Mutating a minibinder against a DUF86 domain-containing protein

The target is a DUF86 domain-containing protein from Gammaproteobacteria, or possibly one domain of it. Its site is a mostly helical surface that mixes hydrophobic, polar and charged side chains, and a 64-residue minibinder meets it with two helices. All structures and binding outcomes described here are computed, and none has been measured in an experiment.

Target sequence: MESAKLNFNIRLAIRHSLRVLYAREKMKDFFPLTTLSEYKNLSDEEIEHIDQLVYRFQKLQDDMGTKLFKSVVANLGETEVFNKPILEILNTLKKYGVISDDVNWQTMREIRNSLAHEYLDDINSDRALLNYLFETKSLELIQIFKDILDYIKTNLYSNLDEGTQIEINRFYETLAKSDFSDSKD

Starting binder sequence: QEPSEEERKFVRELLIALIEAYYEEKAEGKPEEALKKAEKGIQNLHYFFEEGLTKEEAVKKVFS

Modelled complex:
């Protein structure tokens, strides 16, 4: 059922998004890493929070691109969705106004892929990438997901089961309390 | 149209270099105009995935 897949993919993305926000909250006291000494002197606990952010960002980005985007398009009435290339799915989402025309998903994916290569061999590059993830891309990814949820609540409300509606409302409450709200320009 | 593995690697390496440069300029206290130009380069990486552009043309767009 197309709506069952949509509800599952929303809940999965919410869970990853909440973990991104949790990791960010734990990292606020020591990010951005302004010096190489700060990077080299990270404690085991600090590294665990960074690993959580990296892992959950990668999972959220991957699941949105491979599952959630397609589930939304399918619930809008498009056919043969799961066999379509990602660029066609993105164009459809932009056409319906689900995501902003200026969303650069390919750059987001390359950030995700760079993180998968075990923090690169160069510690300056690793530090820069982690700072960029923390300061910019993790919040940008959450914003894209929020825009999708806003669209779904407005245009696909009847496709949401009650449990998913509850989880979306709780997610919005968490966003309002998080540094996501403070970072918006 | 899908980029080759070689093109994806080039784009990732360029992305990392641009991010690194951005943070170096920020640490040096470069003016906001210079930081915005560096960020524009990062945003313009999408040209490597657009049809009808050569690698050389995409590079020009990134650094324009």
């Amino acid at each position: 059922m197309e709506s069952a897949k949509l509800n599952f993919n929303i809940r999965l993305a919410i869970r990853h998004s909440l973990r991104v926000l949790y990791a960010r909250e734990k990292m606020k006291d020591f990010f951005p890493l302004t010096t190489l000494s700060e990077y080299k002197n990270l404690s085991d606990e600090e590294i665990e929070h960074i690993d959580q952010l990296v892992y959950r960002f990668q999972k959220l980005q991957d699941d949105m691109g491979t599952k959630l985007f397609k589930s939304v398009v399918a619930n809008l009435g498009e056919t043969e969705v799961f066999n379509k290339p990602i660029l066609e799915i993105l164009n459809t989402l932009k056409k319906y106004g689900v995501i902003s025309d200026d969303v650069n998903w390919q750059t987001m994916r390359e950030i995700r892929n760079s993180l998968a290569h075990e923090y690169l061999d160069d510690i300056n590059s690793d530090r820069a990438l982690l700072n960029y993830l923390f300061e910019t891309k993790s919040l940008e990814l959450i914003q894209i997901f929020k825009d999708i949820l806003d669209y779904i609540k407005t245009n696909l409300y009847s496709n949401l089961d009650e449990g998913t509606q509850i989880e979306i409302n709780r997610f919005y409450e968490t966003l309002a309390k998080s540094d996501f709200s403070d970072s918006k320009d | 149209q899908e980029p080759s593995e070689e093109e994806r690697k080039f784009v990732r390496e360029l992305l990392i270099a641009l991010i690194e440069a951005y943070y170096e300029e920020k640490a040096e206290g470069k003016p906001e105009e210079a930081l915005k130009k560096a960020e524009k380069g990062i945003q313009n990486l999408h040209y490597f995935f657009e049809e009808g552009l050569t690698k050389e043309e995409a590079v020009k767009k990134v650094f324009s």

In the binder's first helix, Leu15, Ile16, Ile19 and Tyr23 cover a patch that includes target Ile111, Ala128, Leu129 and Tyr132. The second helix reaches target Asn104, Gln106, Glu110 and Tyr132. Each variant is made from, and compared with, the best design so far, called the template.

1. I19F+E20S is predicted to impair binding. In the template, Ile19 rests against target Ala128 and Tyr132, while Glu20 hydrogen bonds to target Ser125. The variant has no reliable bound position, so its contacts are unknown. Phenylalanine may be too bulky, or serine too short to keep the hydrogen bonds, but the two effects cannot be separated.

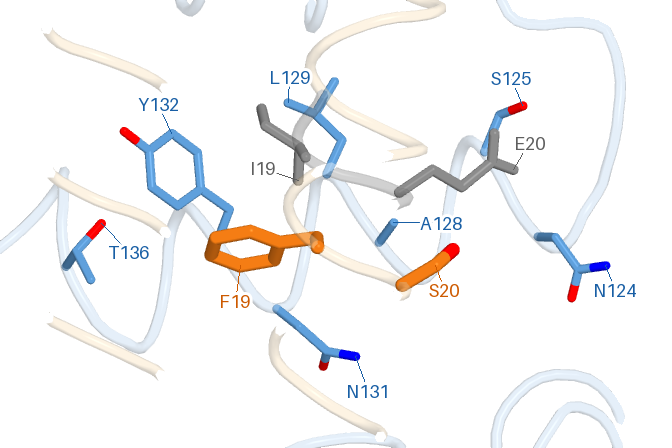
I19F+E20S is shown near target Ser125, Ala128 and Tyr132, with old side chains in gray, new ones in orange and target residues in blue. Each close-up shows one of several predicted models, with close polar atoms joined by dashes; the description keeps to bonds found in a majority of the models.

2. With E20F+Y23W, the modelled interaction gets weaker. Binder Tyr23 normally lies along the target helix, hydrogen bonding to Glu135 and to the backbone of Asn131 and Tyr132. Tryptophan lacks its hydroxyl, and phenylalanine cannot replace the bonds from Glu20 to target Ser125. Either loss might explain why the variant finds no convincing placement.

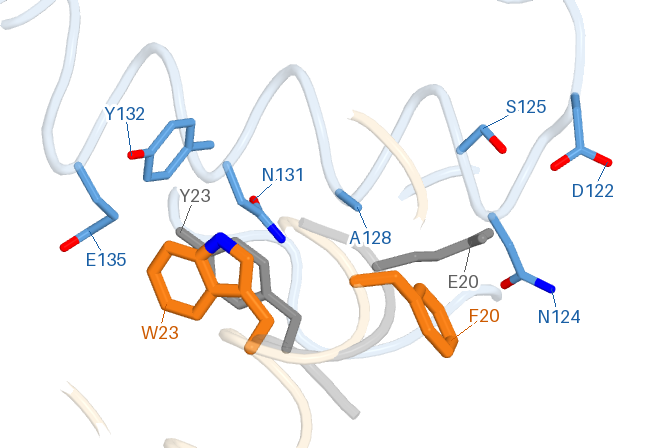
E20F+Y23W appears with target Ser125, Asn131, Tyr132 and Glu135.

3. Y23R+F49L weakens predicted binding and leaves the docking uncertain. Two aromatic rings go at once: that of Tyr23, and that of Phe49, which leans on target Gln106 and Glu110. Arginine could in principle pair with target Glu135, but any such attraction seems insufficient to offset what the pair of mutations removes.

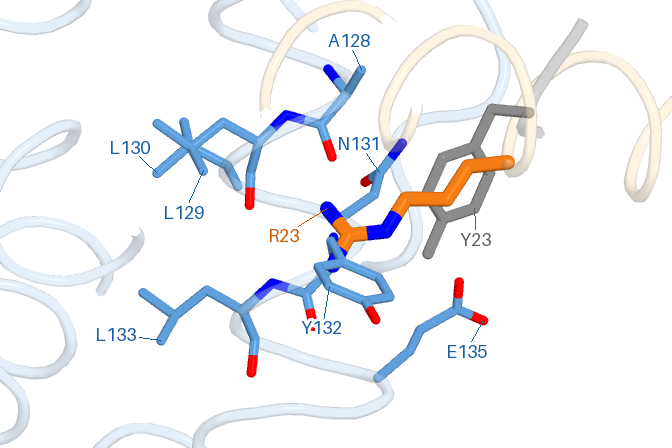
Y23R is laid onto the template's pose beside target Asn131, Tyr132 and Glu135.

4. The triple mutation Q43K+H46L+F49Y is expected to impair binding. In the template, the backbone of Gln43 hydrogen bonds to target Asn104, His46 sits against that same residue, and Phe49 meets target Gln106 and Glu110. No dependable complex emerges for the variant. An added charge or a hydrophobic leucine may suit this polar edge poorly, though no single mutation can be blamed.

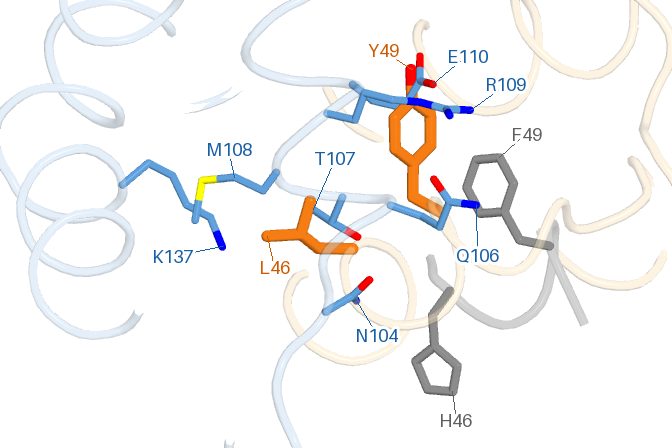
H46L and F49Y are overlaid on the template's pose near target Asn104, Gln106 and Glu110.

5. I42R makes the modelled interaction weaker. Binder Ile42 offers a compact hydrophobic surface to target Tyr132, and with arginine there the binder cannot be placed with certainty. A long, charged side chain probably fits this spot badly, since burying a charge means stripping away its water.

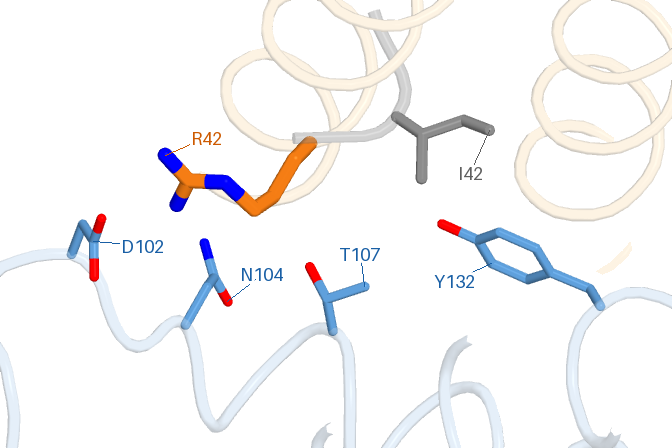
I42R is drawn with target Asn104, Thr107 and Tyr132.

6. Q1N leaves predicted binding about the same. Neither amide makes a lasting target contact from the binder's N-terminus, so shortening the side chain has little to disturb. The starting design remains the template.

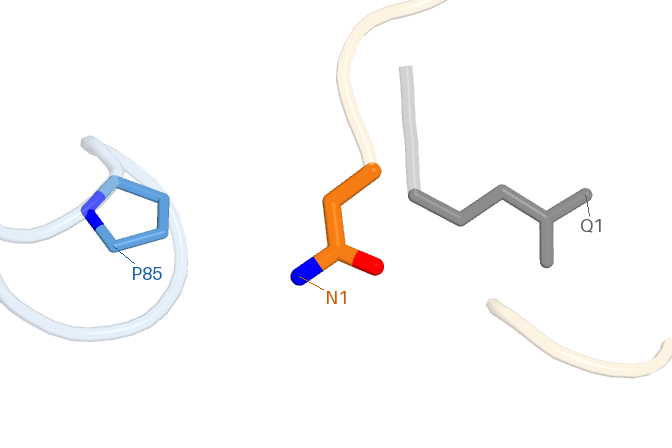
Q1N is shown with target Pro85.

7. L53F is predicted to improve binding. This binder loop position has no persistent contact with the target before or after, so contacts do not explain the gain. The larger ring might help the binder's own packing. The variant becomes the template.

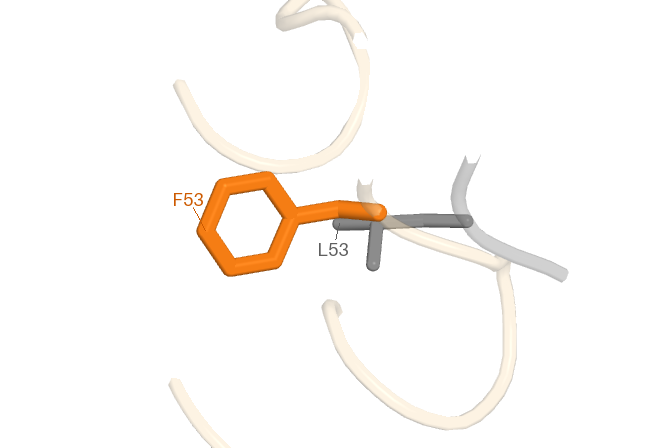
L53F is shown, with no target residue close enough to draw.

8. After A38L, the modelled interaction is weaker. Neither alanine nor leucine engages the target from this position in the second helix. One possibility is that the extra bulk disturbs how the binder's helices fit together.

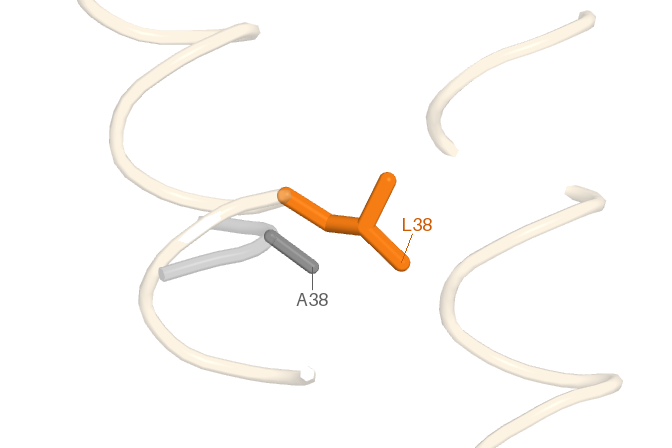
A38L appears with no target residue in range.

9. E25M has essentially no effect on predicted binding. This first-helix position makes no sustained target contact as either glutamate or methionine, which is consistent with its charge mattering little. The mutation is not kept.

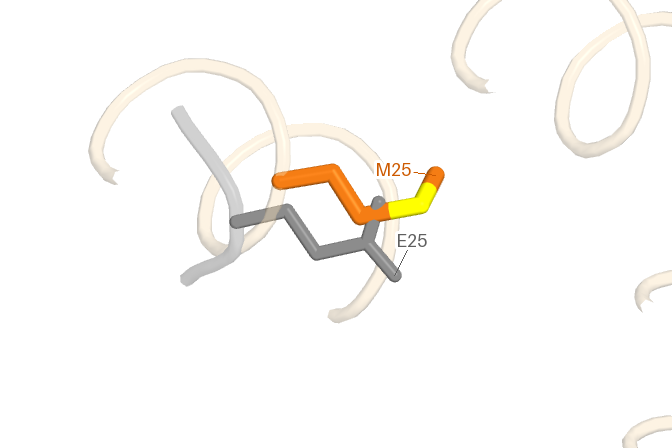
E25M is pictured without target residues, as none lies nearby.

10. Together, E25M+A38L are predicted to impair binding severely. Neither position holds the target in the template, yet the variant loses any well-defined binding mode, which direct contacts cannot account for. The two preceding variants suggest that a mutation harmless alone can worsen the effect of another.

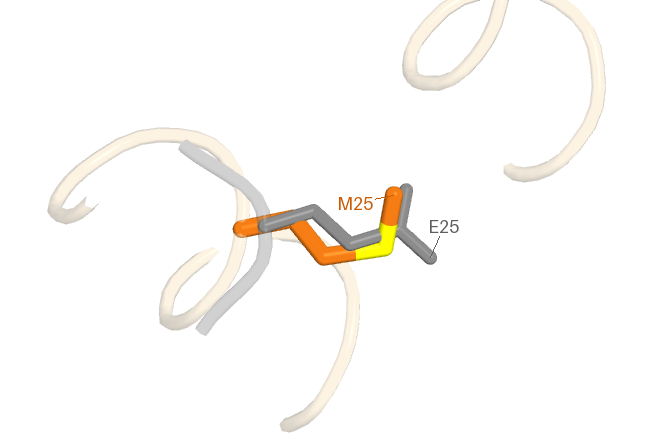
E25M from the double variant is laid onto the template's pose, with no target residue near enough to show.

11. With Q1W+R8E+V11N, the modelled interaction gets stronger. Binder Gln1 only grazes target Leu87, whereas Trp1 lies against target Gln106. Binder Arg8 forms a salt bridge with target Glu110 but sits near target Arg109, so glutamate gives up the bridge and may relieve a repulsion. Position 11 just brushes Glu110 as either residue. Elsewhere, binder Tyr22 gains contact with target Tyr132 and Gln43 gains hydrogen bonds to target Thr107 and Lys137, while binder Arg12 and Phe49 let go of Glu110 and Gln106, respectively. The credit cannot be divided from this variant alone, and all three mutations enter the template.

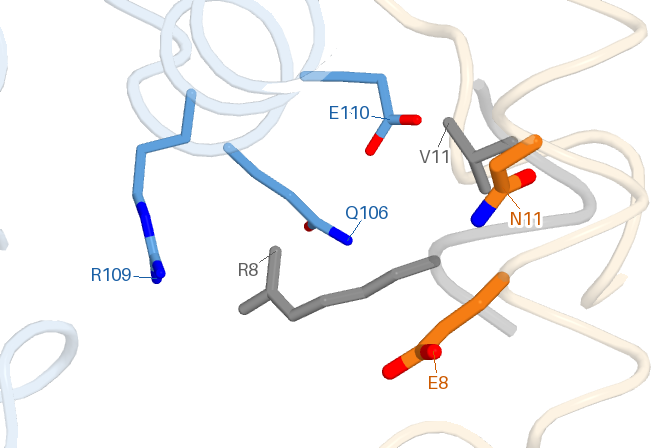
R8E and V11N are shown with target Gln106, Arg109 and Glu110.

12. K26R+A38L impairs binding in the prediction. Arg26 keeps the salt bridge that Lys26 makes with target Glu135, and position 38 still has no regular target partner. However, binder Tyr22, Gln43 and His46 lose contacts with target Tyr132, Lys137 and Gln106, respectively. A38L is the likelier cause, given its effect alone, although K26R may contribute.

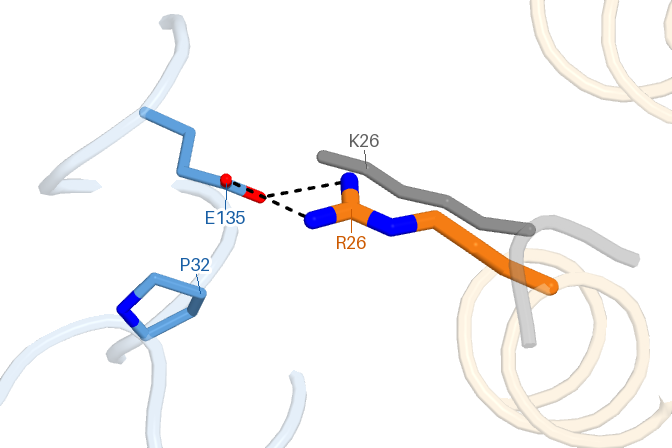
K26R is drawn with target Pro32 and Glu135.

13. The reversion N11V makes the modelled interaction much weaker. Binder Asn11 has only a glancing contact with target Glu110, yet restoring valine leaves no trustworthy bound arrangement. Asparagine therefore matters in this template, for reasons its contacts do not reveal. Earlier templates dock with Val11, so the preference may depend on the accompanying Trp1 or Glu8.

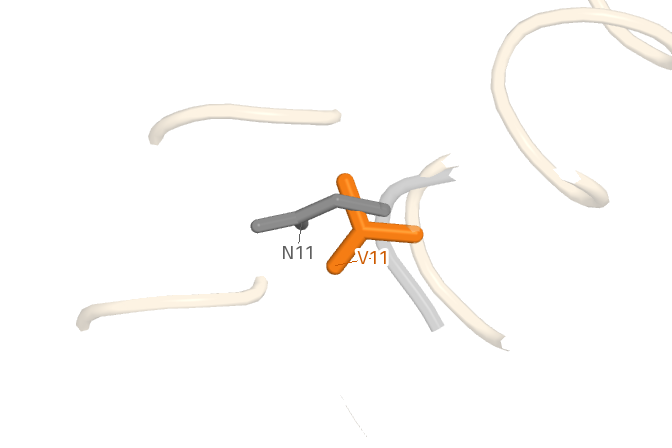
N11V is shown, with no target residue within drawing distance.

14. E32K+E39D is predicted to improve binding greatly. Position 32, in the second helix, forms no stable target contact either way. Further along, Glu39 only skims target Tyr132 and Thr136, but the binder shifts in the variant and Asp39 settles against target Thr107. Its backbone hydrogen bonds to target Asn104 and Thr107, and it also makes a hydrogen bond to Tyr132 and a salt bridge with Lys137, despite the nearby negative charge of target Glu140. Binder Leu35 now meets target Tyr132 and Thr136, and Leu15 reaches target Ser114. Meanwhile Ile16 leaves target Leu129, and Glu20 loses both a hydrogen bond to target Ser125 and its unfavorable closeness to Asp122. The shorter acid plausibly lets the helix sit closer, though Lys32 may also help. Both mutations are carried forward.

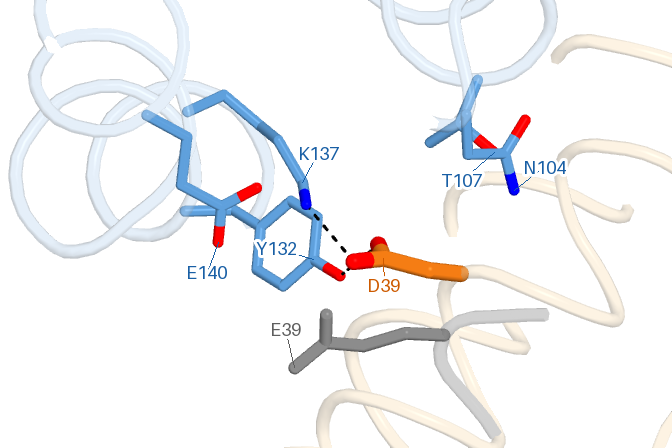
E39D is shown among target Asn104, Thr107, Tyr132, Lys137 and Glu140, with the old binder laid onto the new pose.

15. L35W weakens the modelled interaction. Binder Leu35 nestles against target Tyr132 and Thr136, whereas tryptophan contacts target Glu140 and hydrogen bonds to it. Binder Asp39 gains contacts with target Asn104, but both Asp39 and Ile42 lose their hold on Tyr132. The new contacts apparently do not repay the losses around that tyrosine, and Leu35 stays.

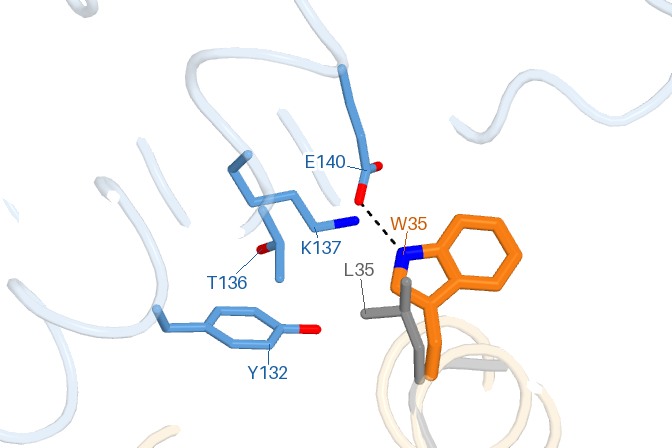
L35W appears with target Tyr132, Thr136, Lys137 and Glu140.

The best design overall is variant 14, which carries Q1W+R8E+V11N+E32K+E39D+L53F. It is predicted to bind far better than the starting design, with a well-defined modelled interface.

Final binder sequence: WEPSEEEEKFNRELLIALIEAYYEEKAEGKPKEALKKADKGIQNLHYFFEEGFTKEEAVKKVFS

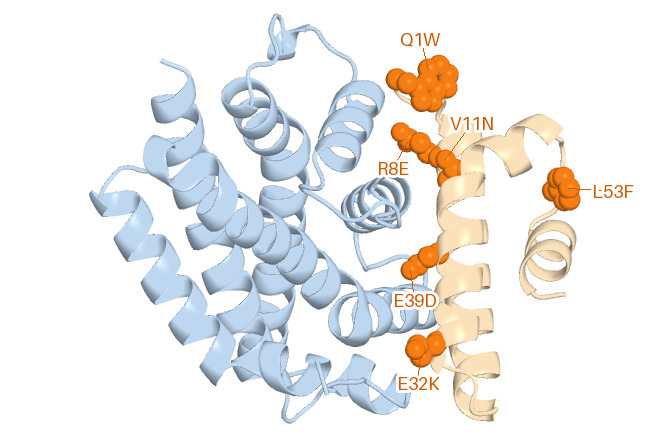
The final complex has the target in pale blue and the binder in pale orange, with side chains that differ from the start as orange spheres.

The predictions favor a binder that surrounds target Tyr132, using aliphatic side chains at Ile19, Leu35 and Ile42 and aromatic ones at Tyr22 and Tyr23. Binder Leu15 extends this hydrophobic face toward target Ile111 and Ser114. Polar partners complete the interface: Tyr23 and a positive charge at position 26 for target Glu135, Arg12 for target Asp126, Gln43 for target Asn104, and a short acid at position 39, tested only alongside Lys32, for target Tyr132 and Lys137. The predictions also favor keeping Asn11 and Phe53, although direct contacts explain neither. They disfavor tryptophan at binder position 35, leucine in place of the small Ala38, and arginine at position 42. Replacing Ile19, Glu20, Tyr23, Gln43, His46 or Phe49 also looks risky, though that evidence comes only from combined mutations.